Designing a minibinder for a MULE transposase domain-containing protein

The target is a MULE transposase domain-containing protein from Pentapetalae.

Target sequence: MIIKRSTHELDRDDQASIRMWVERNKKSIFFYQDTSEMDPFILGIQTEWQLQQMVRFGRHNLVAADSTFGIKKLKYPLCTLLVFDSRHHALPVAWIITPSVVKSDMSKWTKALFGRAQSIERGWKINGCD

Starting binder sequence: MSFKLTDDEKEFASYLKDKFKRHLESIAEALPDSDDEELQEQIYFMRAAFFILLFLYLRRRRRRRRR

Here is the predicted structure of the unmutated complex.
């Protein structure tokens, strides 16, 4: 694909490269959406081990860590999800890269993330009253 | 150099490196001492995320050139 040098094709080649990488690593990619006319780029990463930790510890205190503290927000912020393990240490269990803070877009990847946990433990949910 | 990282971009990259380092330290403490494989997996994905973020950000600076 990179054989074609056109800047139009370079943009397509760049997205194709990310898409191919996602396909090669799909066990650890819980959600992926290319940029399109109506949809923002979204990439959600969680290893199998992180999934197990989220299921194990996340029913009580899953929290999102905002990456904008102290730094001017860039186009593609990184969002980190944390749980507190049995030693009460914060443990990162997922990373999300997206330019969108729109709730409907966030719902897409949160739904995918929670569905992943529910496929392992039926009835799993965050204690969301808090 | 007109295509070098700006000061804001350098600050974000430094913040991201520091954040990844802290995350790796937390994961390393949570893993059994013999489970280096998961730590390497984390390093792999953090490097990939860093590359993807940087790539997406920098591509807006390229000029179209075709022959």
């Amino acid at each position: 694909m990179i054989i074609k040098r056109s800047t139009h094709e370079l943009d397509r080649d760049d997205q194709a490269s990310i898409r191919m990488w996602v396909e090669r690593n799909k066990k650890s990619i819980f959600f992926y959406q290319d940029t399109s006319e109506m949809d923002p780029f979204i990439l959600g990463i969680q290893t199998e081990w992180q999934l197990q930790q989220m299921v194990r510890f996340g029913r009580h205190n899953l929290v999102a860590a905002d990456s904008t503290f102290g730094i001017k927000k860039l186009k593609y912020p990184l969002c980190t999800l944390l749980v507190f393990d049995s030693r009460h240490h914060a443990l990162p269990v997922a990373w999300i890269i997206t330019p969108s803070v729109v709730k409907s877009d966030m719902s897409k990847w949160t739904k995918a993330l929670f569905g992943r946990a529910q496929s392992i433990e039926r009835g799993w949910k965050i204690n969301g009253c808090d | 150099m007109s295509f070098k990282l700006t000061d804001d971009e350098k600050e974000f990259a430094s913040y991201l490196k520091d954040k990844f380092k802290r995350h790796l330290e937390s994961i390393a403490e949570a893993l059994p001492d013999s489970d280096d494989e998961e730590l390497q997996e984390q390093i792999y994905f953090m490097r990939a995320a860093f590359f993807i973020l940087l790539f997406l950000y920098l591509r807006r600076r390229r000029r179209r050139r075709r022959r």

All structures here are computed models, and the binding outcomes drawn from them are predictions, not measurements.

The starting binder serves as the first template, and the first design makes the replacement L56E in its second helix, where L56 rests against target F41. The change is predicted to be tolerated, with no gain, so the template stays. E56 lies against target Y76 instead, and binder E41 gains a salt bridge to target R5. These contacts may offset the lost hydrophobic one.

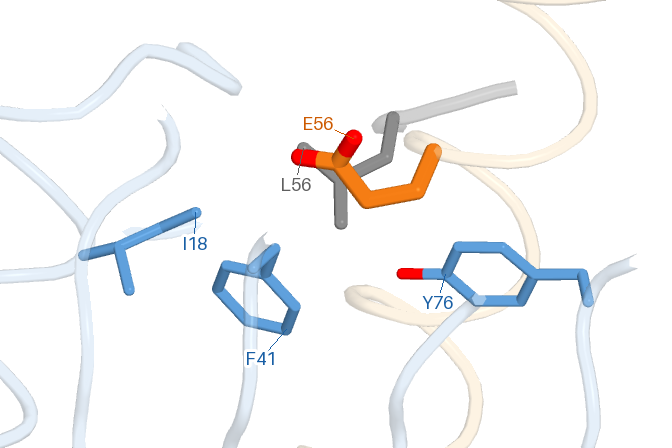
L56E beside target I18, F41 and Y76, with the old side chain in gray, the new one in orange and target residues in blue. The close-ups each come from a single predicted structure, whose polar contacts are dashed; the text goes by what most predictions agree on, which may be fewer bonds.

The replacement R66L alters a loop residue near the binder's C-terminus that has no lasting contact with the target. The modelled interaction is essentially unchanged, and R66 is kept. Leucine finds no steady partner either, which probably explains why losing the charge matters so little.

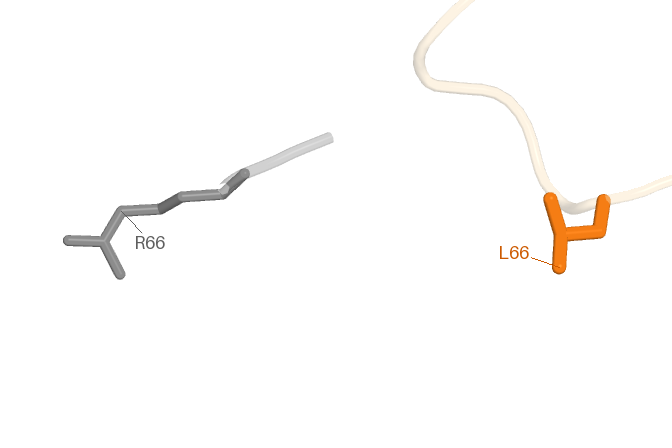
R66L, with the old binder overlaid on the new pose and no target residue near enough to draw.

The next design pairs E29R with R60E. E29, in the first helix, only grazes target R87 and H89, while R60, in the second, holds its positive charge close to target K75. This design is predicted to bind better and becomes the template. R29 makes no steady contact, but E60 forms a salt bridge with target K75. Relief of charge repulsion is a likely contributor, although neither replacement is tested alone.

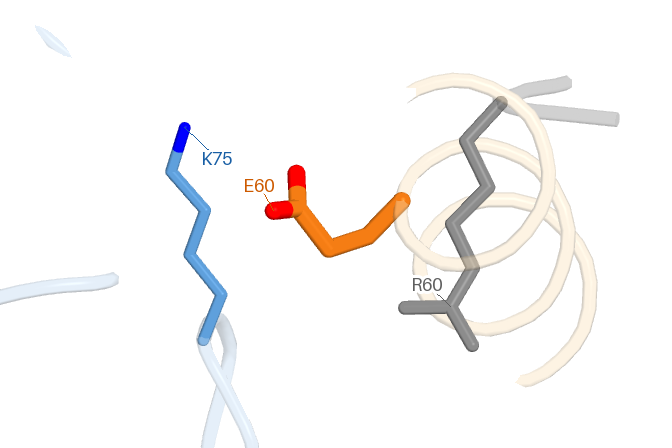
R60E beside target K75, with the old binder overlaid on the new pose.

F45V changes a second-helix residue whose ring sits among target W21, N25, S28, I45 and T47. The modelled interaction gets much weaker, so F45 stays. Of these partners, valine reaches only T47, and neighbouring binder Y44 no longer rests on target W21. The short side chain appears unable to span the surface that the ring covers.

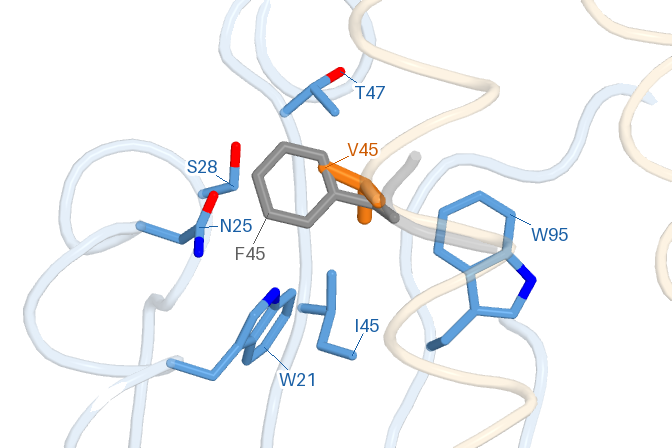
F45V among target W21, N25, S28, I45, T47 and W95.

E38A and E60F together remove two negative charges from the second helix. E38 brushes target W49, and E60 pairs with target K75. Predicted binding is about the same, and neither is adopted. A38 has no steady partner, while F60 lies against target K75 and Y76. The salt bridge thus seems dispensable: packing may substitute for it, or avoiding a positive charge here may be what counts.

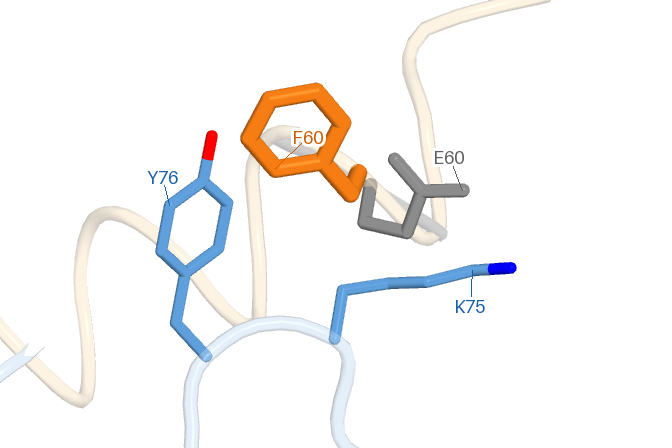
E60F beside target K75 and Y76.

Another second-helix pair is E41P with L56A. In the template, E41 lightly touches target S28, and L56 contacts target F41 and Y76. The pair is predicted to be damaging and is dropped. The binder shifts, P41 grazes target T47, and A56 retains only target Y76. Proline can disrupt a helix and alanine offers less hydrophobic surface, so either could be responsible.

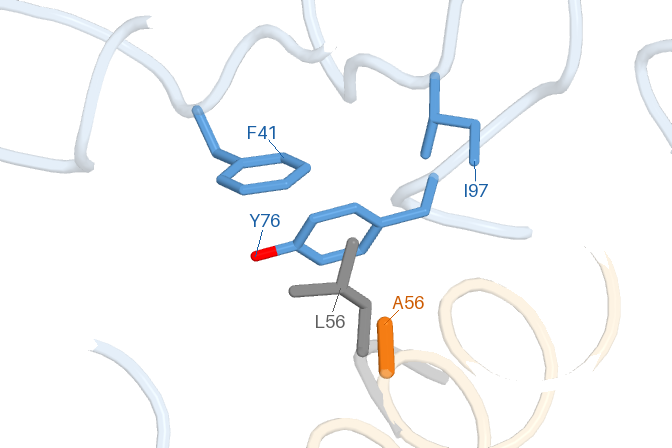
L56A beside target F41, Y76 and I97.

Q42K replaces a second-helix glutamine that hydrogen-bonds to target T47. It is predicted to be tolerated without benefit, leaving the template as it is. In a shifted pose, K42 lies against target W49 and W95. Lysine's long, positively charged side chain suits aromatic rings, which may compensate for the missing hydrogen bond.

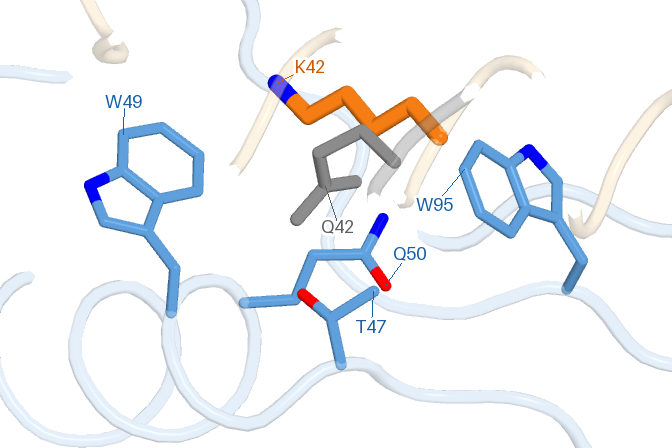
Q42K among target T47, W49, Q50 and W95.

F12Y adds a hydroxyl to a first-helix ring that contacts target I71 and L74. The modelled interaction gets stronger, and Y12 enters the template. Tyrosine keeps both partners, but the binder moves: its E41 pairs with target R5 and its Q42 meets target W95, while its I27 and A30 leave target W49. The benefit may come from this rearrangement, since the ring's own contacts do not explain it.

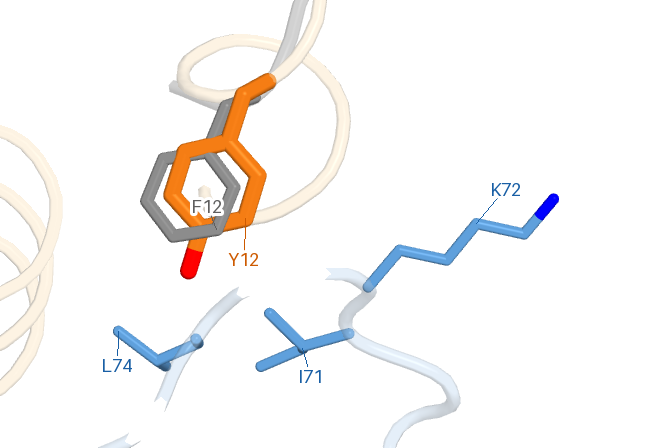
F12Y beside target I71, K72 and L74, with the old binder overlaid on the new pose.

At the same position, Y12K exchanges the ring lying against target I71 and L74 for a flexible, charged chain. This design is predicted to bind worse, so Y12 remains. K12 only skims target I71. Both phenylalanine and tyrosine cover this hydrophobic patch, suggesting that it favors a broad aromatic surface.

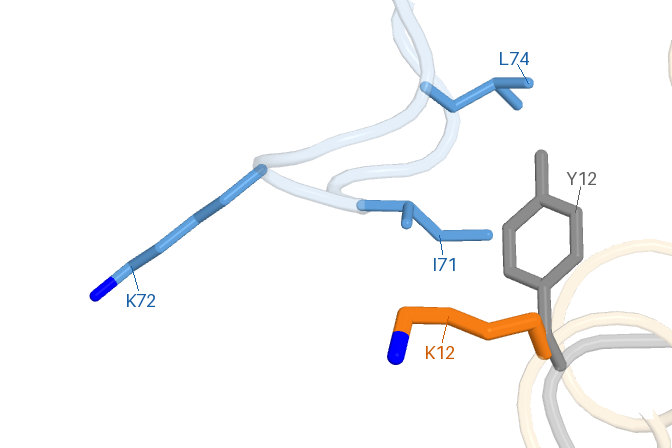
Y12K beside target I71, K72 and L74.

H23E changes a first-helix histidine that touches target F69 and hydrogen-bonds to target W95. Predicted binding hardly moves, and the template keeps H23. E23 hydrogen-bonds to target T80 and W95 and contacts target P92. However, the pose shifts, separating binder E38 from target T47 and binder E41 from target R5. The gains and losses may cancel.

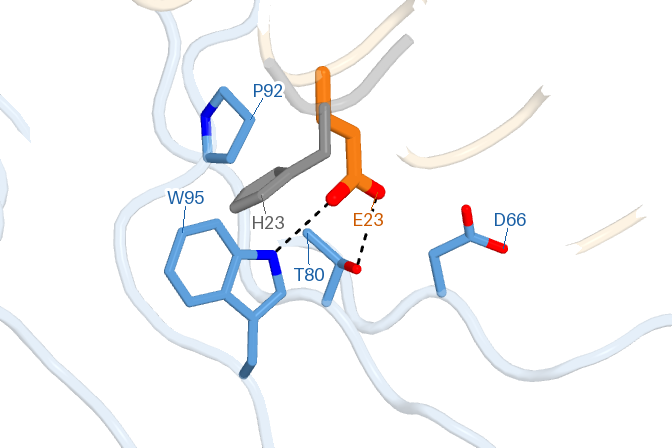
H23E among target D66, T80, P92 and W95, with the old binder overlaid on the new pose.

The next design combines F3R and A48L. F3, in the binder's N-terminal loop, makes glancing contact with target D13, while A48, in the second helix, sits against target W21. The combination is predicted to be severely damaging and is discarded. R3 has no stable partner, and L48 still meets target W21, but in an altered pose. A larger side chain may crowd the tryptophan, though a contribution from F3R cannot be excluded.

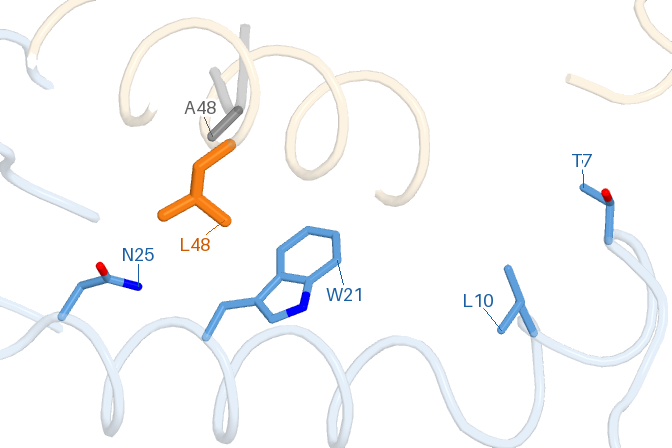
A48L among target T7, L10, W21 and N25.

L53A shortens a second-helix side chain that contacts target L74, Y76 and I97. The replacement is predicted to be advantageous and is carried forward. A53 touches target L78 and I97, and the binder resettles, bringing its H23 onto target P92 and its I27 onto target W49. Binder S26 also gains a hydrogen bond to the backbone of target A90. Less bulk on one helix may let the other seat better.

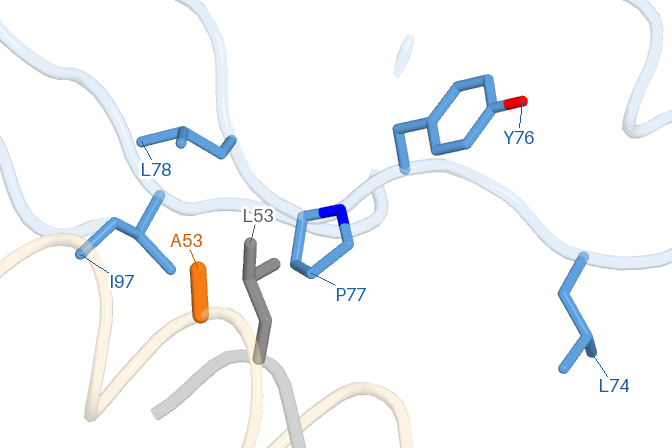
L53A among target L74, Y76, P77, L78 and I97.

M46L puts a branched side chain in place of the second-helix methionine resting on target W95. The modelled interaction weakens, and M46 is retained. Leucine touches the same tryptophan, so the contacts give no clear explanation. Flexible methionine may simply fit the ring more closely.

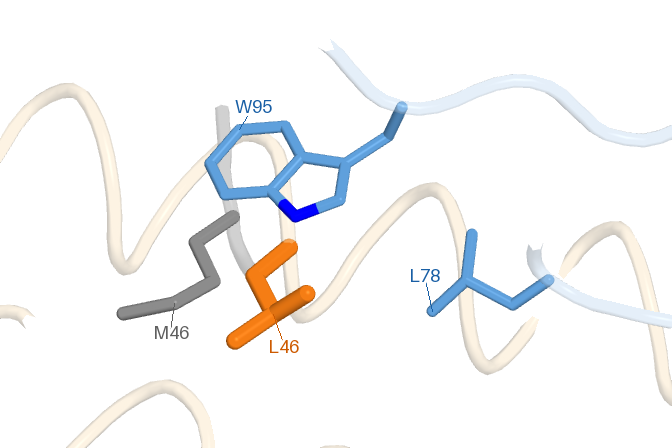
M46L beside target L78 and W95.

F45I returns to the binder ring surrounded by target W21, N25, S28, I45 and T47. The design is predicted to bind worse and is set aside. Isoleucine keeps target W21, S28 and T47 but misses the others. It preserves more than valine did on an earlier template and costs less, consistent with a site that rewards broad coverage.

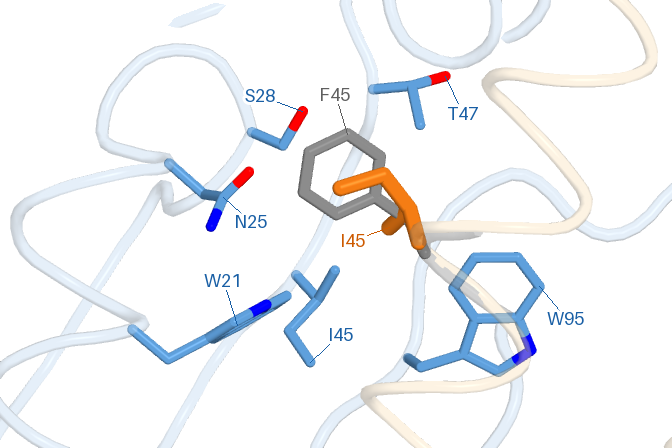
F45I among target W21, N25, S28, I45, T47 and W95.

M46K places an unbranched, charged side chain where methionine meets target W95. Predicted binding is far worse, so the template is unchanged. K46 still reaches the tryptophan, but the pose shifts and binder H23 loses target T80 and P92. Together with the leucine result, this suggests that both shape and nonpolar character matter here.

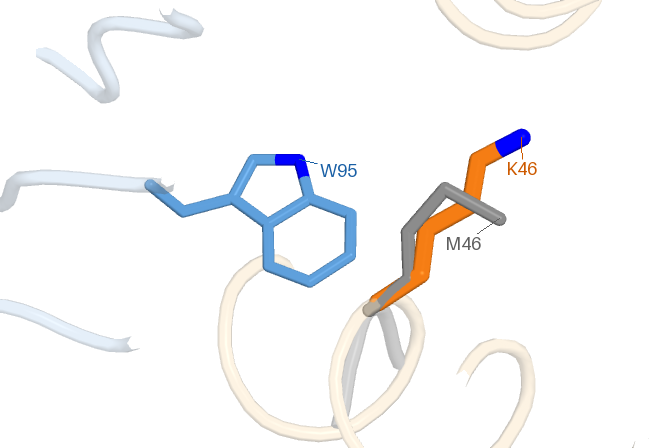
M46K beside target W95.

F55L removes a second-helix ring that lies against target D14. The replacement is predicted to be tolerated but brings no advantage, and F55 stays. L55 scarcely reaches the aspartate, while binder I52 gains contact with target I18. The ring apparently contributes little that cannot be made up nearby.

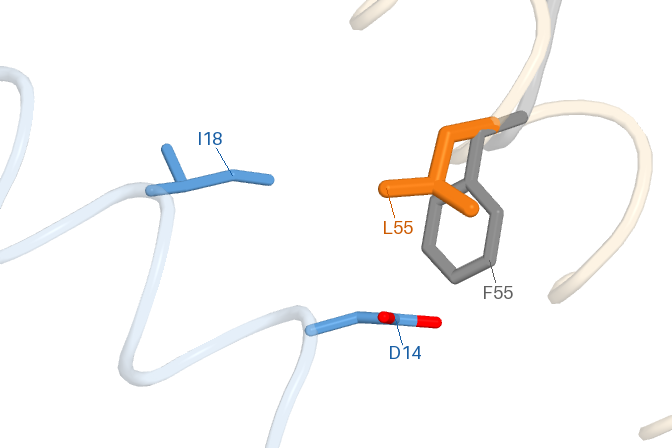
F55L beside target D14 and I18.

H23E is now combined with L56V. In this template, H23 contacts target T80 and P92, and L56 contacts target F41. The modelled interaction gets stronger, and both replacements are adopted. E23 keeps the histidine's partners and adds hydrogen bonds to target T80 and W95, whose side chains can donate to a carboxylate. V56 nestles among target F41, P77, I97 and P99, a hydrophobic group that seems to suit its compact shape. H23E alone was neutral, but on a different template, so the gain cannot be assigned to either replacement.

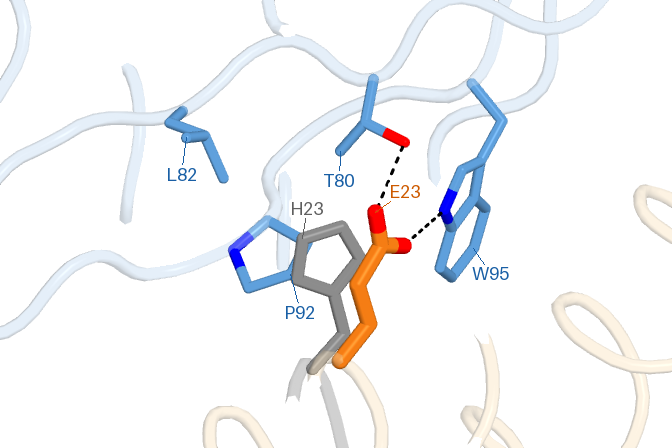
H23E among target T80, L82, P92 and W95.

L54F and L58V alter two second-helix leucines, neither in steady contact with the target. The design is predicted to bind about as well as the template and is not adopted. Binder F51 gains contact with target L10, but the new side chains stay out of the interface, which probably accounts for the neutral result.

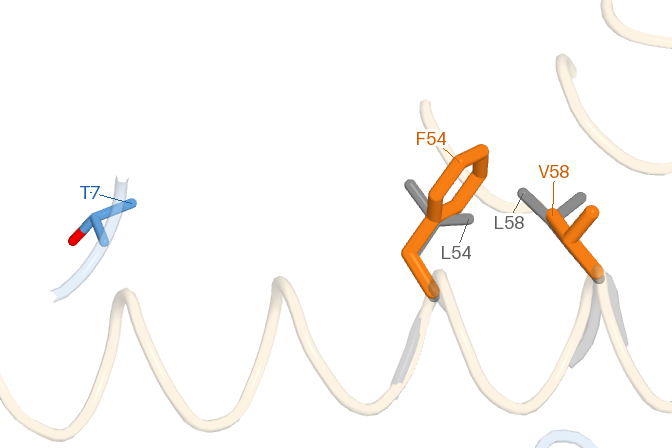
L54F and L58V, shown with target T7.

The best design overall carries F12Y, H23E, E29R, L53A, L56V and R60E. Its interface is modelled with confidence, and it is predicted to bind far better than the starting binder.

Final binder sequence: MSFKLTDDEKEYASYLKDKFKRELESIARALPDSDDEELQEQIYFMRAAFFIALFVYLRERRRRRRR

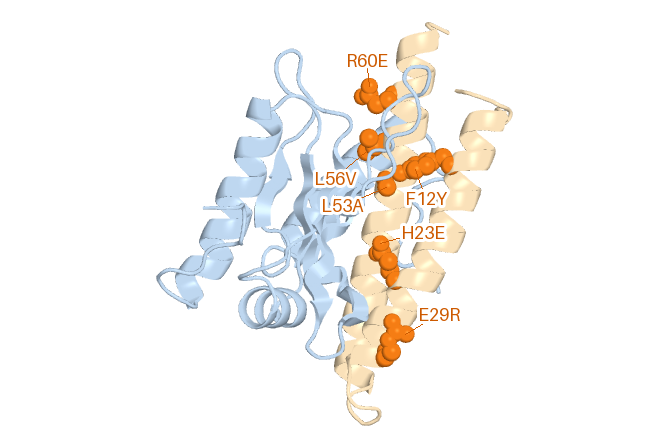
The whole final complex, with the target in pale blue, the binder in pale orange and side chains that differ from the start as orange spheres.

Against this target, the predictions favor a largely hydrophobic face built from both binder helices. The clearest preferences are phenylalanine at binder position 45, spanning the surface around target W21 and T47; methionine at 46, against target W95; and an aromatic residue at 12, preferably tyrosine, which ends up against target Y76 and P77. At binder position 53, alanine is favored over leucine. Paired replacements give more tentative support to a hydrogen-bond-accepting glutamate at 23, a compact valine at 56 and a residue without positive charge at 60.

The predictions argue against smaller, branched side chains at binder position 45, leucine or lysine at 46, and lysine at 12. Added bulk at 48 and proline at 41 also warrant caution, although each appears only alongside another replacement. Changes at binder positions 54, 58 and 66, which lie outside the interface, are expected to do little for binding.